Antibody variants against a Mesorhizobium DUF995 domain-containing protein

The target was a DUF995 domain-containing protein from Mesorhizobium: MAVFLLASTAPSHAESYSNLQGKGYETGKLSRGASGSLGWFVSNGEKKYFCRMRVGVAYVGNTGMVAFTSSGRQIPADRKVYENYTGGPDPSIPQLSDLKAGKPNARDVGSCGPAK

The starting antibody Fv, numbered sequentially along its heavy (H:) and light (L:) chains, was: VH: EVQLVESGGGLVQPGGSLRLSCAASGFSFTFSTINWVRQAPGKGLEWVGEIFVSGKTSTTHYAESVKGRFTISRDDSKNSLYLQMNSLKTEDTAVYYCARQRMKGYPPGPGDTNEDPWGQGTTVTVSS VL: DIVMTQTPLSLSVTPGQPASISCKSSQSLVTSDGKNSLNWVLQKPGQSPQRLIYEGSNRDSGVPDRFSGSGSGTDFTLKISRVEAEDVGVYYCMQTLEYLTFGQGTKLEIK

Backbone model:
Amino acid sequence: MAVFLLASTAPSHAESYSNLQGKGYETGKLSRGASGSLGWFVSNGEKKYFCRMRVGVAYVGNTGMVAFTSSGRQIPADRKVYENYTGGPDPSIPQLSDLKAGKPNARDVGSCGPAK
Amino acid sequence: EVQLVESGGGLVQPGGSLRLSCAASGFSFTFSTINWVRQAPGKGLEWVGEIFVSGKTSTTHYAESVKGRFTISRDDSKNSLYLQMNSLKTEDTAVYYCARQRMKGYPPGPGDTNEDPWGQGTTVTVSS
Amino acid sequence: DIVMTQTPLSLSVTPGQPASISCKSSQSLVTSDGKNSLNWVLQKPGQSPQRLIYEGSNRDSGVPDRFSGSGSGTDFTLKISRVEAEDVGVYYCMQTLEYLTFGQGTKLEIK
Repeated sequence: MAVFLLASTAPSHAESYSNLQGKGYETGKLSRGASGSLGWFVSNGEKKYFCRMRVGVAYVGNTGMVAFTSSGRQIPADRKVYENYTGGPDPSIPQLSDLKAGKPNARDVGSCGPAK
Repeated sequence: EVQLVESGGGLVQPGGSLRLSCAASGFSFTFSTINWVRQAPGKGLEWVGEIFVSGKTSTTHYAESVKGRFTISRDDSKNSLYLQMNSLKTEDTAVYYCARQRMKGYPPGPGDTNEDPWGQGTTVTVSS
Repeated sequence: DIVMTQTPLSLSVTPGQPASISCKSSQSLVTSDGKNSLNWVLQKPGQSPQRLIYEGSNRDSGVPDRFSGSGSGTDFTLKISRVEAEDVGVYYCMQTLEYLTFGQGTKLEIK
């Protein structure tokens, strides 16, 4: 019961985004990786990783909001209705402009794996 | 408990129109993606279209086979969605289901069980 | 569009024996948070579809533990360890990454 199952599922993308930033890697603009996932290439000029985005909703300016589908498609959402539903403004929700510019918070970033 | 109930099916001639309803109970359509899925007699499941609802905002998408002929709309006062089907063809004969697909980008609301319910279906027959 | 391919399309199984259904997608179904956007649904005779497995491997409430889902990325498997008479119906894999796409269905019958 089955070390094989654990070993076979161990991901090759063990690097954390925070760790890469601490090593001086730079985050590119929001893009799609080889699998079609939304995220960022993170590079130091010699090595490159692709870090997947882990964001369900993002603010757009002072009044707007988008939701992300599982494939990363943006759907407009009503920010006032969302905040009423969840109990108010949430400062942990990122700005879409920051995500696009390659300035996510560590919480917005999922797994990082080697990229060419 | 979350439920979806379809209604409005019937017999219609080719080229005719029909409007189906999908009524929700136990949850609001807001922050939900609701799909219409159909099943022709003896065949598999086929996606027809979706609507995402958030407050006044809604976004729709359709399968190529129905684009331009079918329209999904909403009636918030009845917590219901409609599938307006125009220019019906014999190939549109099917049982039509509405089904919720929880959108993972939104937290579940109070009392929401994260279920993805299907309705019981409503039958549309397009025959001359 | 994401194409889902199921094999086999038909199974005839002696009660108490295992069954296995394969589902392959034309592209990876892994979301950005590492989950699989793949559900298994069962349509029993005369009924609407009902979800059995979500996110590749999680059983819905009330689904017997003889049902298990496995796989990741593009290759997924539904297994029934001991088929019972109540398991008859058509099993569909359904991707939920971008809109919905269904496999062709696998009809399970009892010998």

All structures and binding outcomes here were predicted by computation, and none came from an assay.

The first candidate put valine in place of H:Gly55, and predicted binding was greatly reduced. The glycine, in CDR-H2, had grazed target Asp78 and Val81, whereas the valine variant could not be placed reliably. The loop may have needed glycine's small size or backbone freedom.

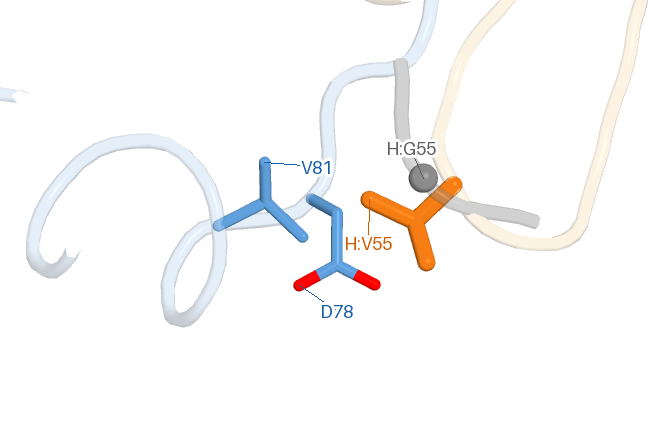
Valine in place of H:Gly55 near target Asp78 and Val81, with the old residue gray, the new orange and the target blue. Each close-up shows one of several predicted models, with close polar atoms joined by dashes; only those that persist from model to model count as bonds in the text.

Phenylalanine in place of H:Tyr106 improved predicted binding and gave a new lead. This CDR-H3 ring still lay against target Val57, Ala67 and Tyr82 and now reached Ala77, although two nearby binder prolines lost some packing. The largely nonpolar patch probably had little use for a hydroxyl.

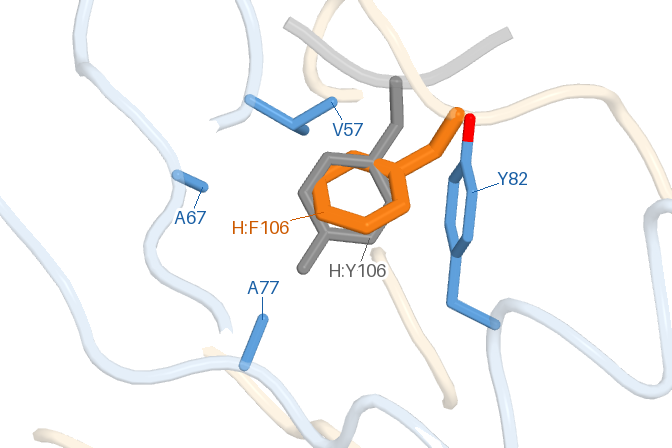
Phenylalanine in place of H:Tyr106, with target Val57, Ala67, Ala77 and Tyr82.

With leucine in place of H:Ser54, the next candidate came out behind the current lead in the prediction. The CDR-H2 serine had rested on target Ala77 and hydrogen-bonded to the Asp78 backbone. Leucine yielded no dependable complex, perhaps because it was too bulky.

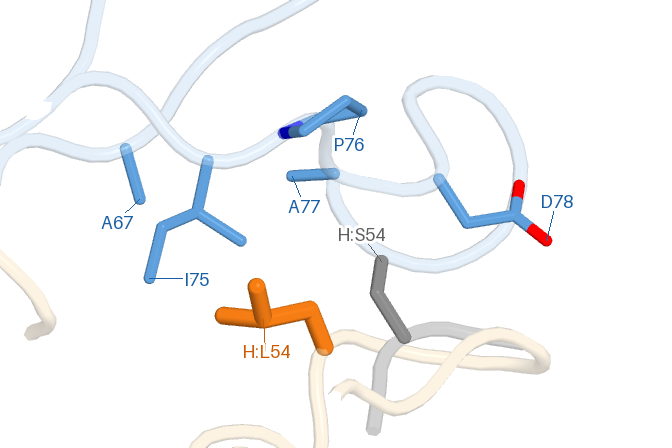
Leucine in place of H:Ser54, with target Pro76, Ala77 and Asp78.

Isoleucine in place of L:Val30, together with alanine in place of L:Tyr99, reduced predicted binding. The CDR-L1 isoleucine stayed at the margin, as valine had. In CDR-L3, alanine gave up the ring's packing against target Arg73, and L:Leu97 lost a backbone hydrogen bond to target Ser71. The missing ring was the likelier cause, though neither mutation was tested alone.

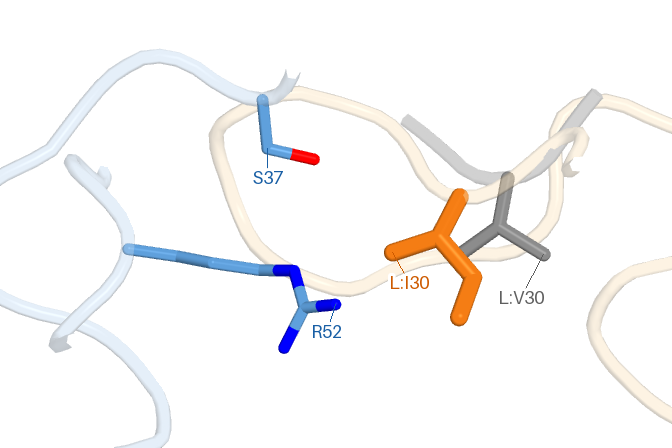
Isoleucine in place of L:Val30, with target Ser37 and Arg52.

Tyrosine in place of L:Ser32 came out ahead in the prediction and was kept. In the current lead, this CDR-L1 serine had only brushed target Arg52 and Met53. Tyrosine packed against target Met53 through Val55, Phe68 through Ser70, and Gly72. It also hydrogen-bonded to the Val55 backbone, while its own backbone bonded to that of Ser70. A large ring with a polar tip apparently filled space that serine left empty.

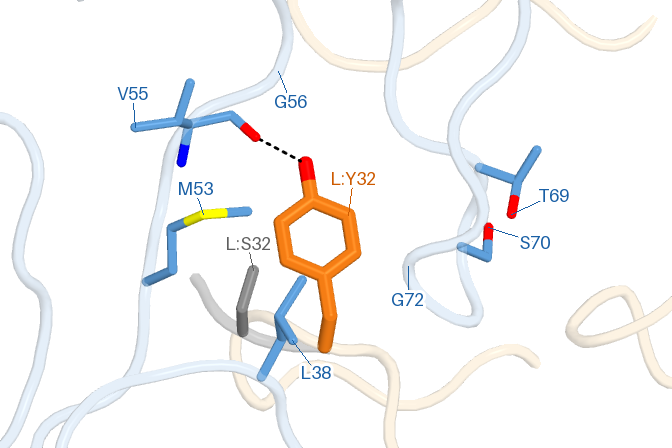
Tyrosine in place of L:Ser32, with target Met53, Val55, Thr69, Ser70 and Gly72.

The next candidate combined leucine in place of H:Met103 with leucine in place of H:Phe106. Predicted binding improved, and both were carried forward. H:Leu103 settled against target Ile75, which methionine had only skimmed, and H:Leu106 kept the contacts with target Val57, Ala67 and Tyr82. That patch evidently did not require an aromatic ring, but the gain could not be assigned to either mutation.

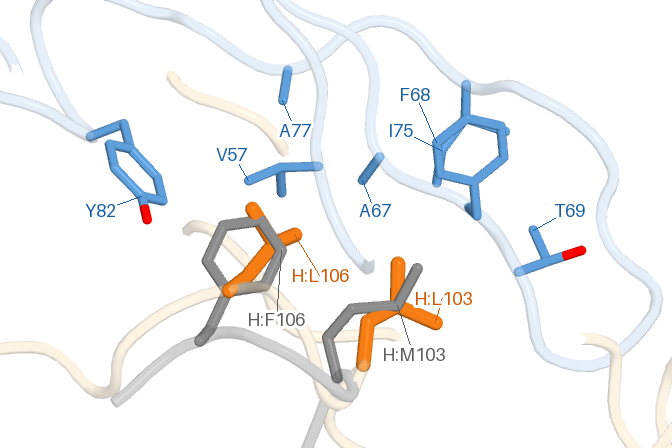
Leucines in place of H:Met103 and H:Phe106, with target Val57, Ala67, Ile75 and Tyr82.

Tyrosine in place of L:Thr31 sharply reduced predicted binding. Like threonine it packed against target Ser70, and it added a hydrogen bond to the Phe68 backbone. However, CDR-H3 lost contacts with target Ile75, Ala67 and Tyr82, suggesting that making room for the ring disturbed the heavy chain's fit.

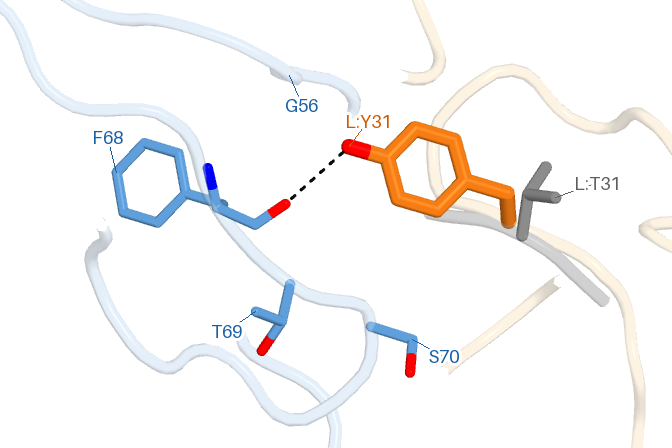
Tyrosine in place of L:Thr31 near target Phe68 and Ser70, with the previous binder overlaid on the new pose.

Isoleucine in place of L:Thr96 fell behind in the prediction. Both side chains made only glancing contact with target Ser70, so the contacts did not explain this CDR-L3 result.

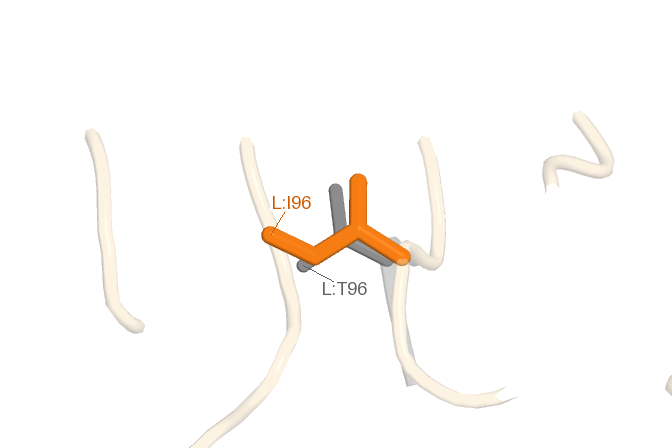
Isoleucine in place of L:Thr96.

Leucine in place of H:Pro110, paired with serine in place of L:Tyr32, came out far behind in the prediction. Leucine loosened the contact with target Tyr85, and serine retained only the backbone bond to target Ser70 from tyrosine's whole network. The earlier comparison at L:32 suggested that losing the ring mattered, although the proline's share remained unknown.

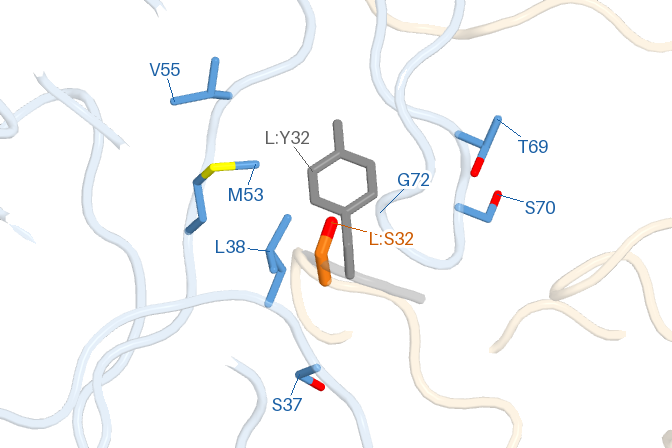
Serine in place of L:Tyr32, with target Leu38, Met53, Val55 and Ser70.

Arginine in place of H:Lys56 left predicted binding essentially unchanged, and lysine stayed. Both positive side chains merely grazed target Asp78, without forming a salt bridge.

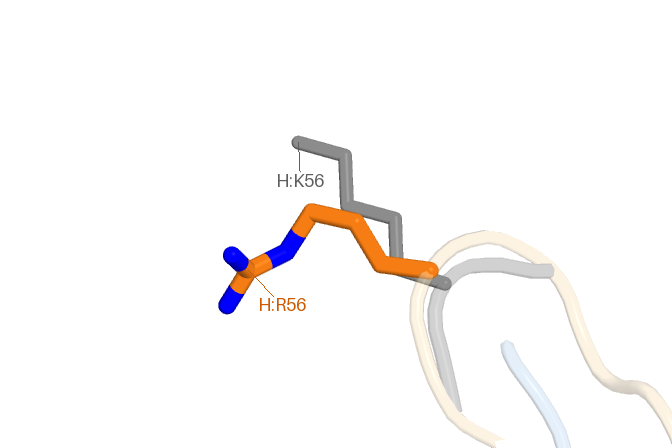
Arginine in place of H:Lys56.

With glycine in place of H:Ser54, predicted binding improved, and this candidate became the current lead. Packing against target Ala77 disappeared, but glycine's backbone hydrogen-bonded to that of Asp78. Taken with the leucine result, this suggested that a smaller residue let the two backbones meet more comfortably.

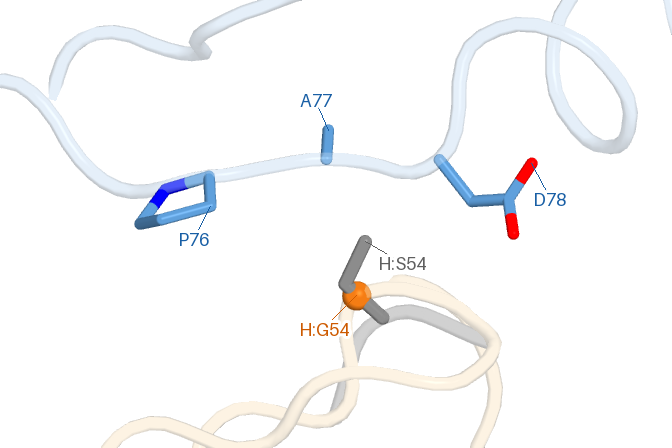
Glycine in place of H:Ser54, with target Pro76, Ala77 and Asp78.

Tyrosine in place of L:Leu97 finished about level in the prediction and was not adopted. It preserved packing against target Ser70 and Ser71 and made a backbone bond to Ser71, while L:Tyr32 lost its hold on target Leu38. These changes may have cancelled out.

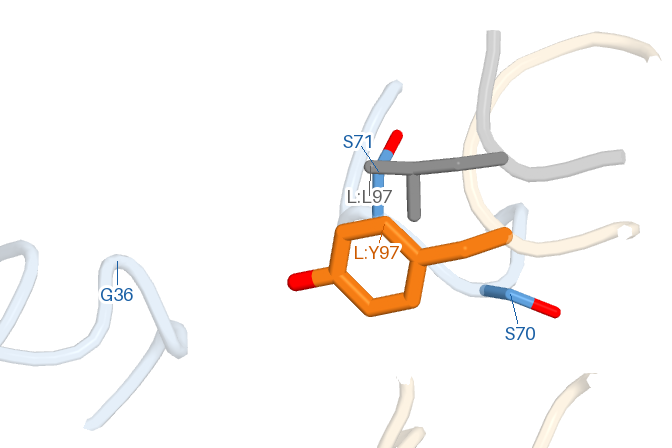
Tyrosine in place of L:Leu97, with target Gly36, Ser70 and Ser71.

Serine in place of L:Thr31 made little difference to predicted binding, so threonine remained. Serine still lay against target Ser70 and added a hydrogen bond to its backbone, but L:Tyr32 lost its bond to target Val55. Either small hydroxyl residue seemed to fit where tyrosine had not.

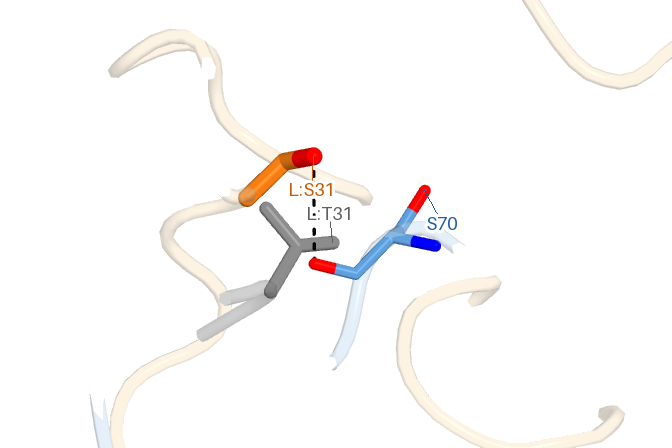
Serine in place of L:Thr31, with target Ser70.

With proline in place of H:Gly109, predicted binding held roughly steady, and the current lead stood. Proline turned a faint contact between CDR-H3 and target Tyr85 into closer packing, yet this brought no evident advantage.

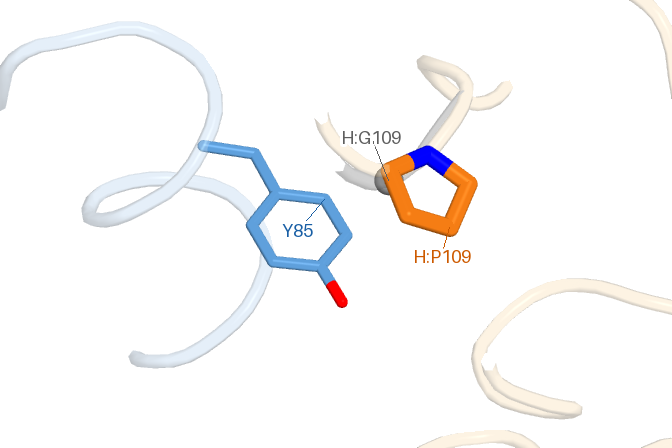
Proline in place of H:Gly109, with target Tyr85.

Aspartate in place of L:Leu97 reduced predicted binding. Its contacts with target Ser70 and Ser71 matched those of the tolerated tyrosine, but L:Tyr32 now lost target Met53 as well as Leu38. That disturbance, or the cost of partly burying a charge, could have accounted for the difference.

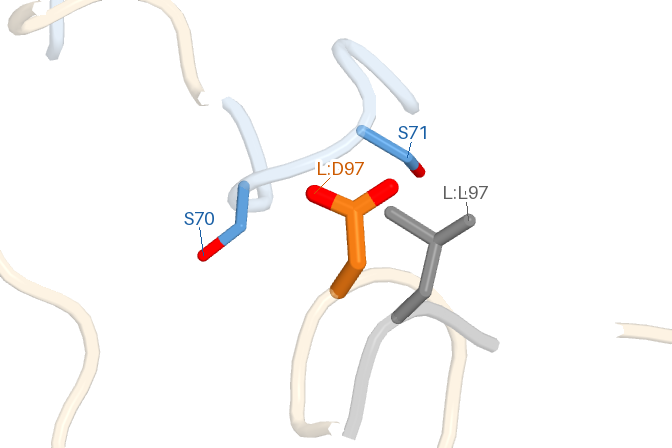
Aspartate in place of L:Leu97, with target Ser70 and Ser71.

Lysine in place of H:Phe31, combined with aspartate in place of L:Leu97, greatly reduced predicted binding. No trustworthy bound arrangement emerged. The CDR-H1 phenylalanine had covered Val81, Tyr82 and Tyr85 on a target helix. Since aspartate alone had cost less, putting a charge on this hydrophobic face probably added to the damage.

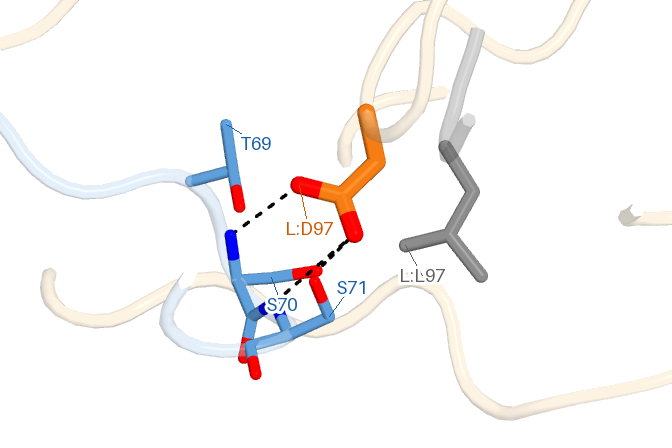
Aspartate in place of L:Leu97, with target Thr69, Ser70 and Ser71.

Arginine in place of H:Leu103 left predicted binding about the same and was not retained. Packing against target Ile75 gave way to light contact with Thr69, Ser70 and Ile75, and L:Glu98 lost its packing against target Arg73. H:103 therefore appeared fairly tolerant.

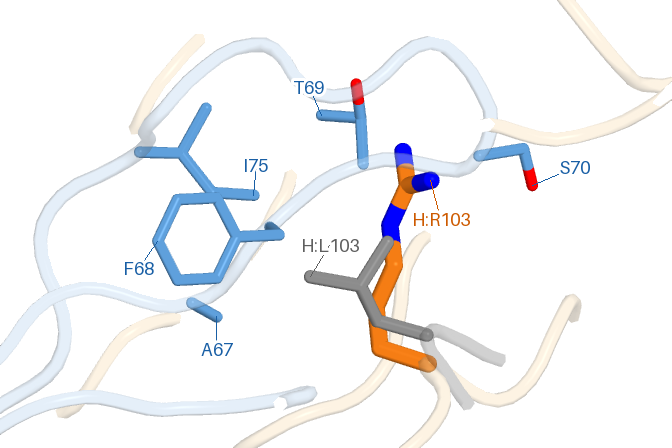
Arginine in place of H:Leu103, with target Thr69, Ser70 and Ile75.

The best design overall carried H:Gly54, H:Leu103, H:Leu106 and L:Tyr32. It came out far ahead of the start in the prediction, with a confidently modelled interface.

Its sequence was: VH: EVQLVESGGGLVQPGGSLRLSCAASGFSFTFSTINWVRQAPGKGLEWVGEIFVGGKTSTTHYAESVKGRFTISRDDSKNSLYLQMNSLKTEDTAVYYCARQRLKGLPPGPGDTNEDPWGQGTTVTVSS VL: DIVMTQTPLSLSVTPGQPASISCKSSQSLVTYDGKNSLNWVLQKPGQSPQRLIYEGSNRDSGVPDRFSGSGSGTDFTLKISRVEAEDVGVYYCMQTLEYLTFGQGTKLEIK

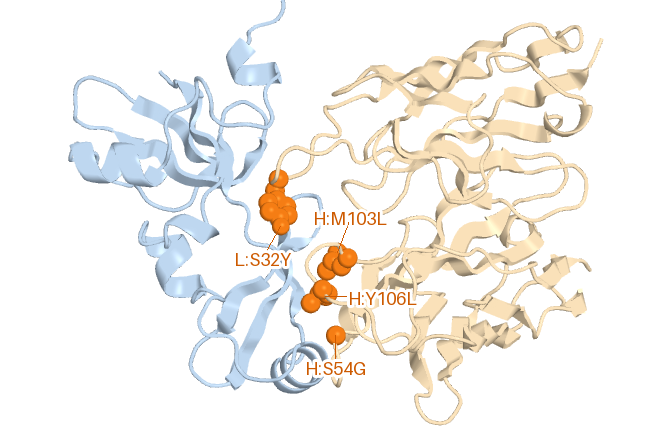
The final complex, with the target pale blue, the binder pale orange and side chains that differ from the start as orange spheres.

The predictions favored a binder with tyrosine at L:32, packed between the target segments around Val55 and Ser70 and hydrogen-bonded to their backbones. On the heavy chain they favored nonpolar side chains: phenylalanine at H:31 against the target helix, and leucine or phenylalanine at H:106 against target Val57, Ala67 and Tyr82. Glycine was preferred at H:54 and H:55 beside target Asp78, threonine or serine at L:31, and leucine or tyrosine at L:97. Target Arg73 was met by the L:Tyr99 ring and a salt bridge from L:Glu98, though neither was varied alone.

The predictions disfavored bulk at H:54, H:55 and L:31, isoleucine at L:96, aspartate at L:97 and probably lysine at H:31. An added hydrogen bond or contact was not enough in itself, particularly when it came at the expense of packing elsewhere.